A binder for the DinB-like domain-containing protein from Deinococcus has to cover a mostly helical surface where glycines and alanines lie among aromatic rings, histidines and scattered charges. The chemical problem is to bury the nonpolar parts without stranding the polar ones.

Target sequence: MEASTFLQGYLAVLQETFEGAQQEWSWYLDQDKNAGLLATLSGLSAEQASRPTPLGPSVIAHTEHVRFHLSATTAALRGETMALDWAGSWAVQQLDDRGWRELRGQLHDGYLELHQLAQDRVNWDADEAGGVVAGLTHVAYHLGVIRQLIKFL

Starting binder, a 69-residue minibinder: SIFDFFDEETQRMFARLFDAIERILYSAYDDGIISEEEAEEYIAFLEDAFSPEGFDDFFNGESIFRRRR

Here is the predicted structure of the unmutated complex.
Amino acid sequence: MEASTFLQGYLAVLQETFEGAQQEWSWYLDQDKNAGLLATLSGLSAEQASRPTPLGPSVIAHTEHVRFHLSATTAALRGETMALDWAGSWAVQQLDDRGWRELRGQLHDGYLELHQLAQDRVNWDADEAGGVVAGLTHVAYHLGVIRQLIKFL
Amino acid sequence: SIFDFFDEETQRMFARLFDAIERILYSAYDDGIISEEEAEEYIAFLEDAFSPEGFDDFFNGESIFRRRR
Repeated sequence: MEASTFLQGYLAVLQETFEGAQQEWSWYLDQDKNAGLLATLSGLSAEQASRPTPLGPSVIAHTEHVRFHLSATTAALRGETMALDWAGSWAVQQLDDRGWRELRGQLHDGYLELHQLAQDRVNWDADEAGGVVAGLTHVAYHLGVIRQLIKFL
Repeated sequence: SIFDFFDEETQRMFARLFDAIERILYSAYDDGIISEEEAEEYIAFLEDAFSPEGFDDFFNGESIFRRRR
């Protein structure tokens, strides 16, 4: 059994987004394993990640927003109902060291859950495929934004 | 515009991302999950999200991908 071509591509880019390039080549990031979202965030102290940015929201706010979006994607793929308070997903602007570690852990766990759910899925319809691709694009956008914002910290 | 905020490195990353996403969508078409028309609709939606006009809506997370009517 081999995963579908769609699924192979989706999972590879999802993994690259969170974990960085897994090969001597990359889909879209630098060929540096530390270019992924998890490594990028782990390089920041809670104080740095709590600072307001030129876009307004802190890196922590972007991180929580991404975590929320992942959970919404996962819920939709499972056919579950989830309250979609998008404005509320931006409410966390500052965290102490413990809170920041917990948020990064929750983000990591959310990524692993989505990866496993997608990997195990046998049948896909168009809305599901489009939905997870849109979710992937959203996360990757925020990675680019976060990398840019870090240059102002 | 928001694109003035992004340096050339970040703009190149976004361009490469779009290429990767396009390949994934055409793989879904090749696998029979979506039609060619649906792949083109999804690509157009994502192109709009990458535009200055569409960035705020996508950035704020109001869409988990929905097919435009």

All structures and outcomes here are computed predictions for the interface, not measurements. Each candidate is made from the working design, the best so far, and compared with it. Mutations always refer to the binder.

The first candidate is R16A/L25M, and its predicted hold on the target is neither tighter nor looser. In helix 1, A16 gives up the arginine's hydrogen bonds to target S26 and Y28 but still touches Y28, while M25 meets target V133 as leucine did. Those bonds appear dispensable.

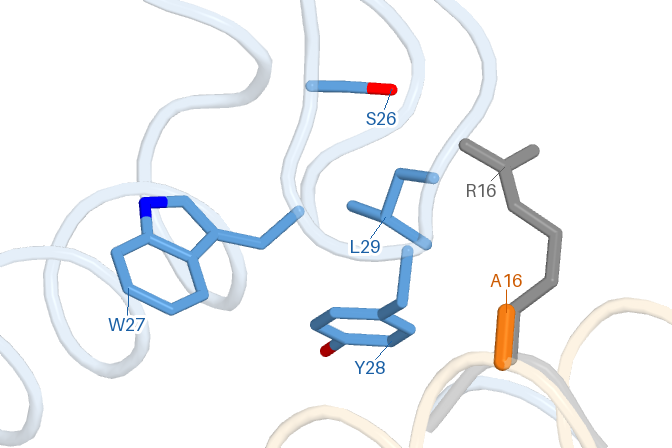
R16A near target S26 and Y28, with the old side chain gray, the new one orange and target residues blue. The close-ups each come from a single predicted structure, whose polar contacts are dashed; a bond that most other predictions lack is treated as absent in the text.

For A28L/F59L, binding probably persists unchanged. L28 adds target A129 to its contact with target F6. In helix 3, L59 loses the ring's contacts with target H62 and W90 but keeps backbone hydrogen bonds to target H65 and H142.

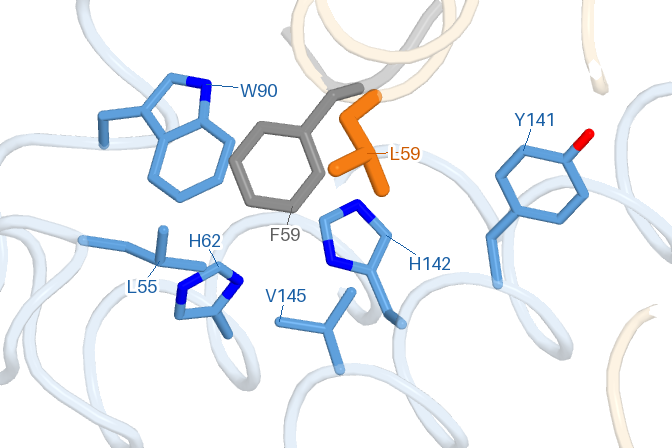
F59L beside target H62, W90, H142 and V145.

The F5Y/A20I variant should bind as well as the working design. In the N-terminal loop, Y5 stays against target Q148, L149 and F152 but leaves L55. I20 reaches target V13 as well as W27, with no evident net benefit.

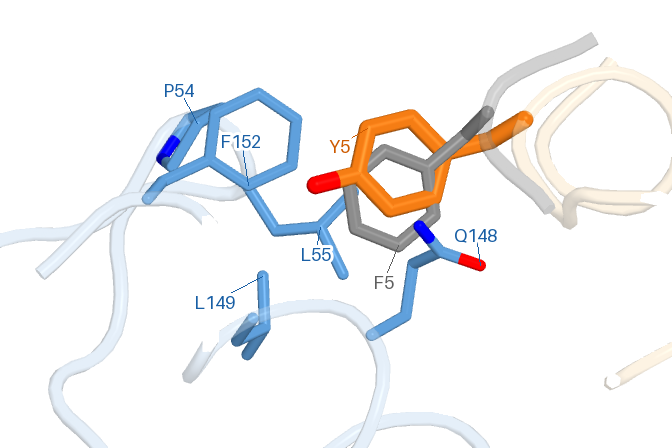
F5Y with target L55, Q148, L149 and F152.

Introducing F6S/M13F leaves the modelled grip unchanged. S6 largely surrenders target V145 and Q148, which the binder's I2 takes over. F13 spreads beyond the methionine's contacts onto target A140, L143 and R147, so gains and losses may cancel.

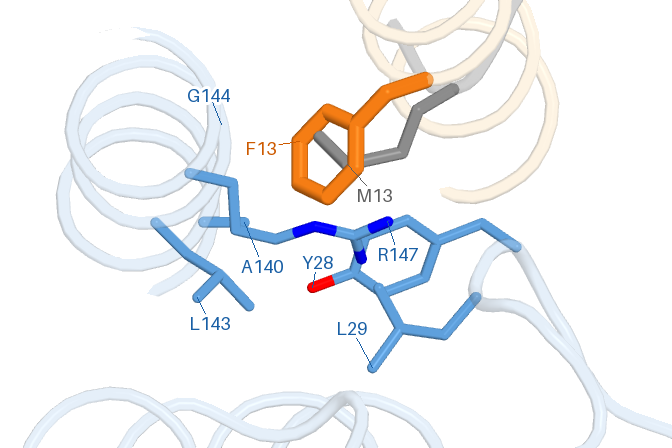
M13F among target Y28, L29, A140, L143 and R147.

The outcome of I34M/Y42W is a predicted gain in binding. Loop residue M34 touches target A126 as isoleucine did. In helix 2, W42 preserves tyrosine's hydrogen bond to the target A126 backbone and extends from G130 onto G131 and A134. Such small residues leave room for a broad indole ring, a plausible source of the gain, although neither mutation is tried alone. This becomes the working design.

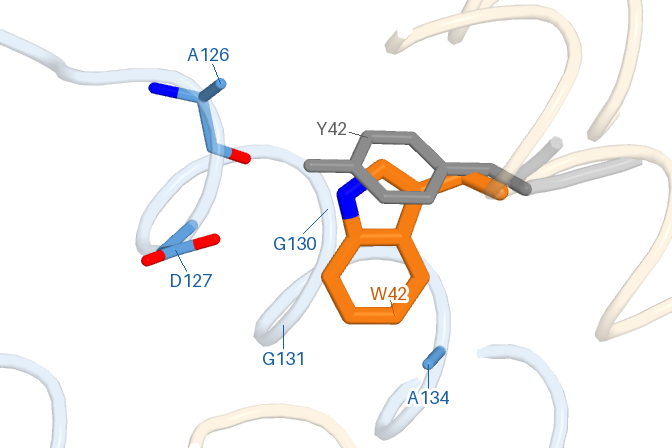
Y42W with target A126, G130, G131 and A134.

With L25Y/E38R, the expected hold is no tighter or looser. Y25 hydrogen-bonds to the backbone of target G130 and A134, and R38 forms a salt bridge with target D127. However, binder I33 and W42 lose their bonds to target A126, perhaps offsetting the new ones.

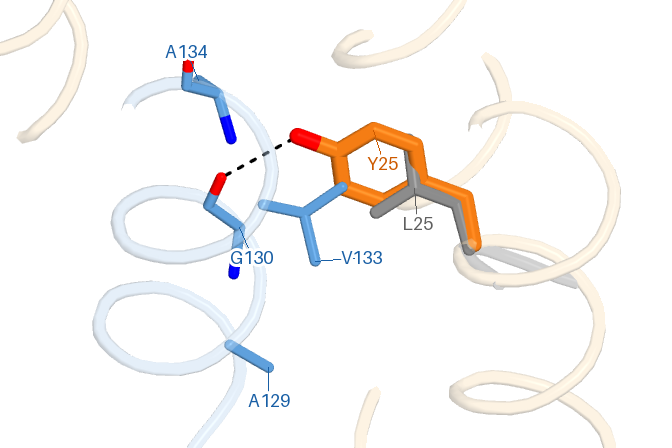
L25Y alongside target G130, V133 and A134.

Binding probably stays as it is for E38Q/N60D. Q38 still rests on target A126, and D60 reproduces asparagine's hydrogen bonds to target H65, H138 and W90. The bonds to the histidines use the binder's backbone, which may explain the tolerance.

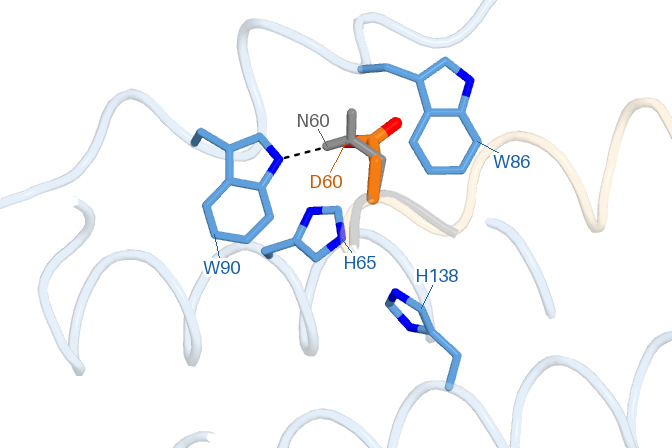
N60D near target H65, W90 and H138.

D31M/I33L should match the working design in binding. At the end of helix 1, M31 trades hydrogen bonds to the backbone of target T5 and F6 for contact with S4. L33 retains target F6, W124 and the backbone bond to A126, losing D125.

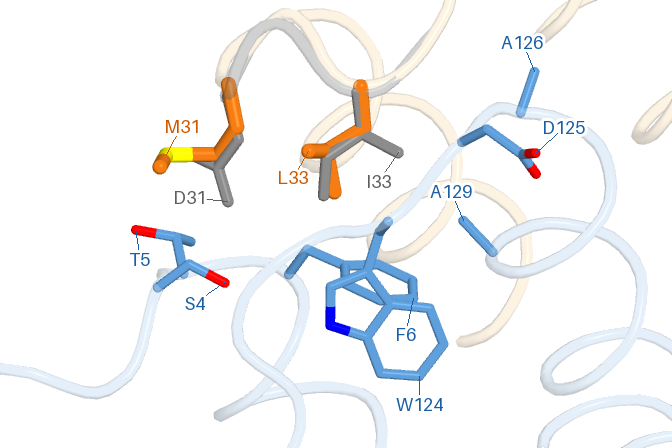
D31M and I33L with target S4, T5, F6, W124 and A126.

Adding E9K/M13Y does not alter the predicted grip. K9 breaks the salt bridges to target R147 and K151 and puts a positive charge near R147. Y13 gains a hydrogen bond to the target A140 backbone, and binder R16 pairs with target D30, possibly compensating.

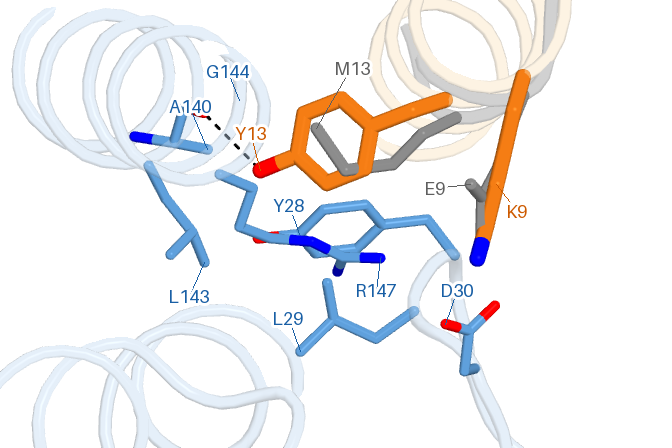
E9K and M13Y near target Y28, D30, A140 and R147.

F59A/E62D brings no real change in computed binding. A59 loses target H62 and W90, yet its backbone still bonds to target H65, H138 and H142. In helix 4, the shorter D62 remains against target W86. The backbone at 59 may matter more than the ring.

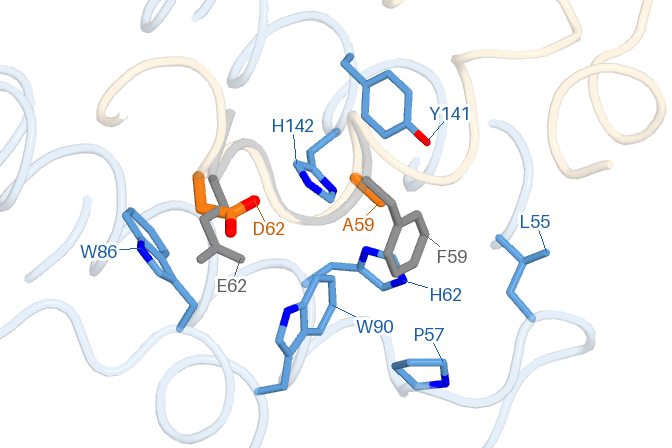
F59A and E62D with target H62, W86, W90 and H142.

For M13L/F59E, the predicted hold is again neither tighter nor looser. L13 keeps target Y28 and L29 and adds G144. E59 gives up the aromatic packing but hydrogen-bonds to target H65, H138 and H142, whose polar rings can accommodate an acidic neighbor.

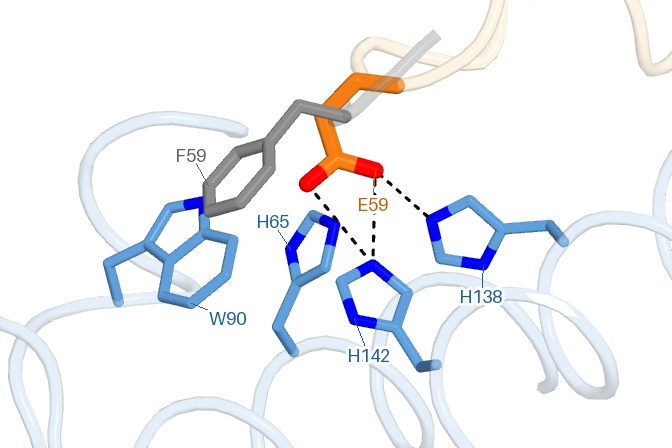
F59E with target H65, H138 and H142, the old binder laid onto the new pose.

With F6L/R68W, binding probably improves. L6 only grazes target V145 and Q148, where phenylalanine packed. In the C-terminal loop, R68 touched target G131 and bonded to the D127 backbone; W68 instead lies against target T73, A76, L77, D127, E128, G131 and V132. Covering this largely nonpolar patch is the likelier cause, though the pair is never separated. Both mutations join the working design.

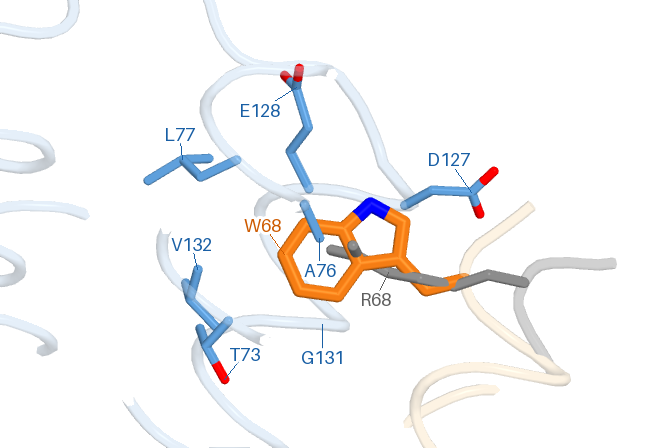
R68W against target T73, A76, L77, G131 and V132.

The M13L/E38K variant should bind about as tightly as this new working design. L13 keeps target Y28 and L29 but loses L143 and G144. K38 forms a salt bridge with target D127 while binder W42 loses its bond to target A126, echoing the exchange seen with arginine.

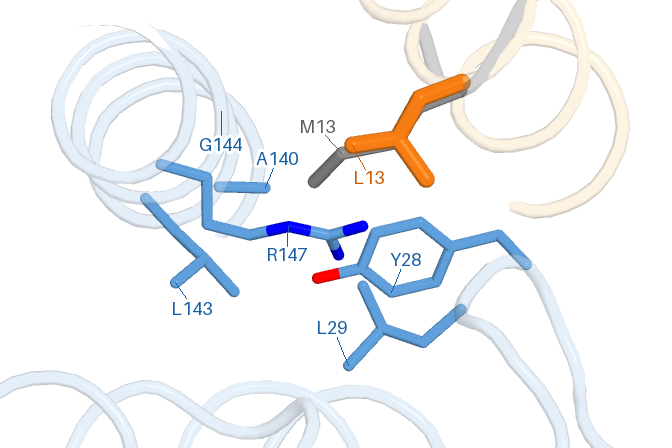
M13L near target Y28, L29, L143 and G144.

Placing F59E/I64A on the working design loosens its predicted grip. E59 now finds no stable partner, forfeiting packing on target H62, Y141, H142 and V145 and backbone bonds to H138 and H142. In helix 4, A64 scarcely reaches target A134, which isoleucine covered. Glutamate was tolerated earlier when it bonded to the histidines, so the loss may reflect those missing bonds, the smaller residue at 64, or both. The candidate is set aside.

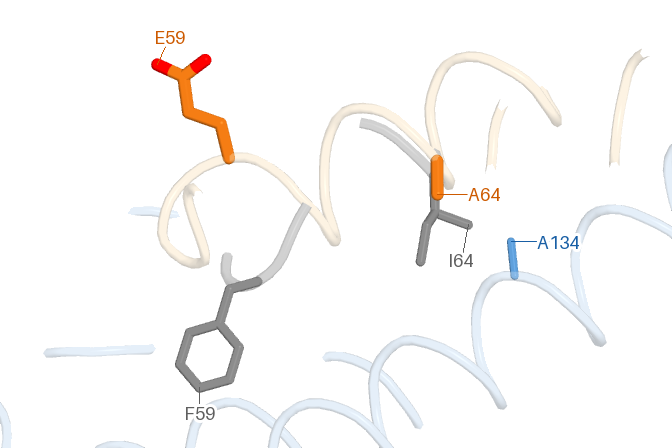
F59E and I64A with target A134, the old binder laid onto the new pose.

The predicted result of E9M/E38D is no real change in binding. M9 makes no lasting contact, removing the salt bridges to target R147 and K151 but also a likely repulsion from target D30. D38 stays on target A126.

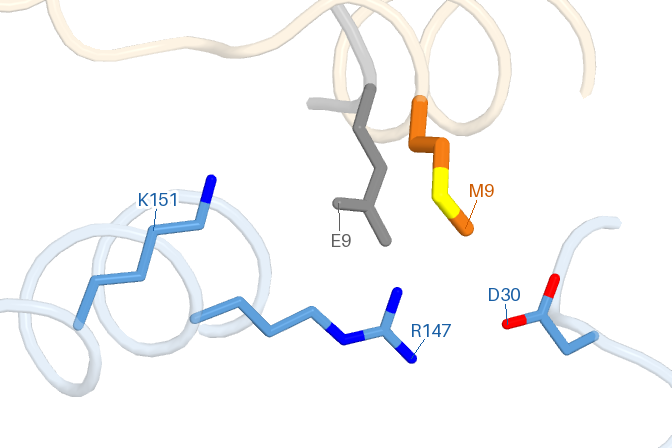
E9M near target D30, R147 and K151.

With I24T/R69E, the modelled hold is neither tighter nor looser. T24 keeps target F6 and Y10 but loses G9 and V13, and terminal E69 gives up the salt bridge to target D127. The contacts do not explain why these losses are tolerated.

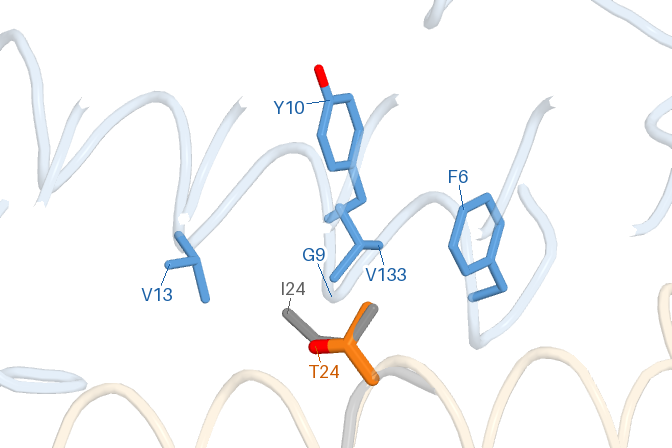
I24T beside target F6, G9, Y10 and V13.

The best design overall carries F6L/I34M/Y42W/R68W. It is predicted to bind far better than the starting binder, and its interface is modelled with confidence.

Final sequence: SIFDFLDEETQRMFARLFDAIERILYSAYDDGIMSEEEAEEWIAFLEDAFSPEGFDDFFNGESIFRRWR

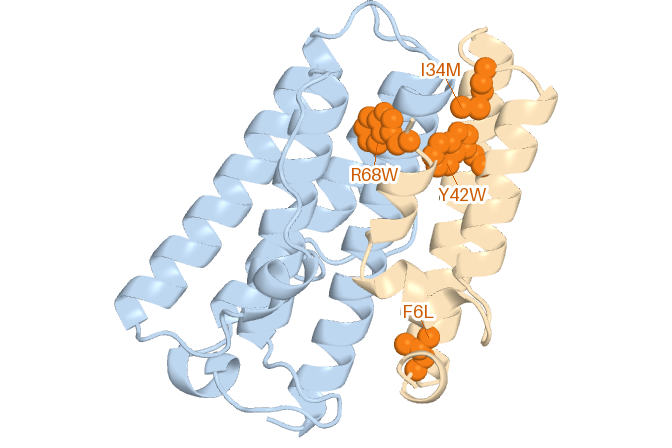
The final complex, with the target pale blue, the binder pale orange and side chains that differ from the start as orange spheres.

The predictions favor broad aromatic side chains over the target's small and nonpolar residues: W42 on target G130, G131 and A134, and W68 on target T73, A76, L77 and V132. Each arrives with a second mutation, so its credit is inferred.

Nonpolar residues carry much of the remaining interface. Binder F5 covers target L149 and F152, while F14, L17, F55 and F58 gather around target Y141, and I21 meets target V133 and L136. Of these, only position 5 is varied, and it accepts tyrosine. Position 13 accepts aliphatic or aromatic side chains against target Y28 and L29.

Position 59 tolerates varied side chains as long as hydrogen bonds to the target's histidines survive, and the models caution against losing those bonds together with the bulk at 64. They give little reason to pursue salt bridges at 9, 38 or 69, since candidates that make or break them show no clear change in predicted binding.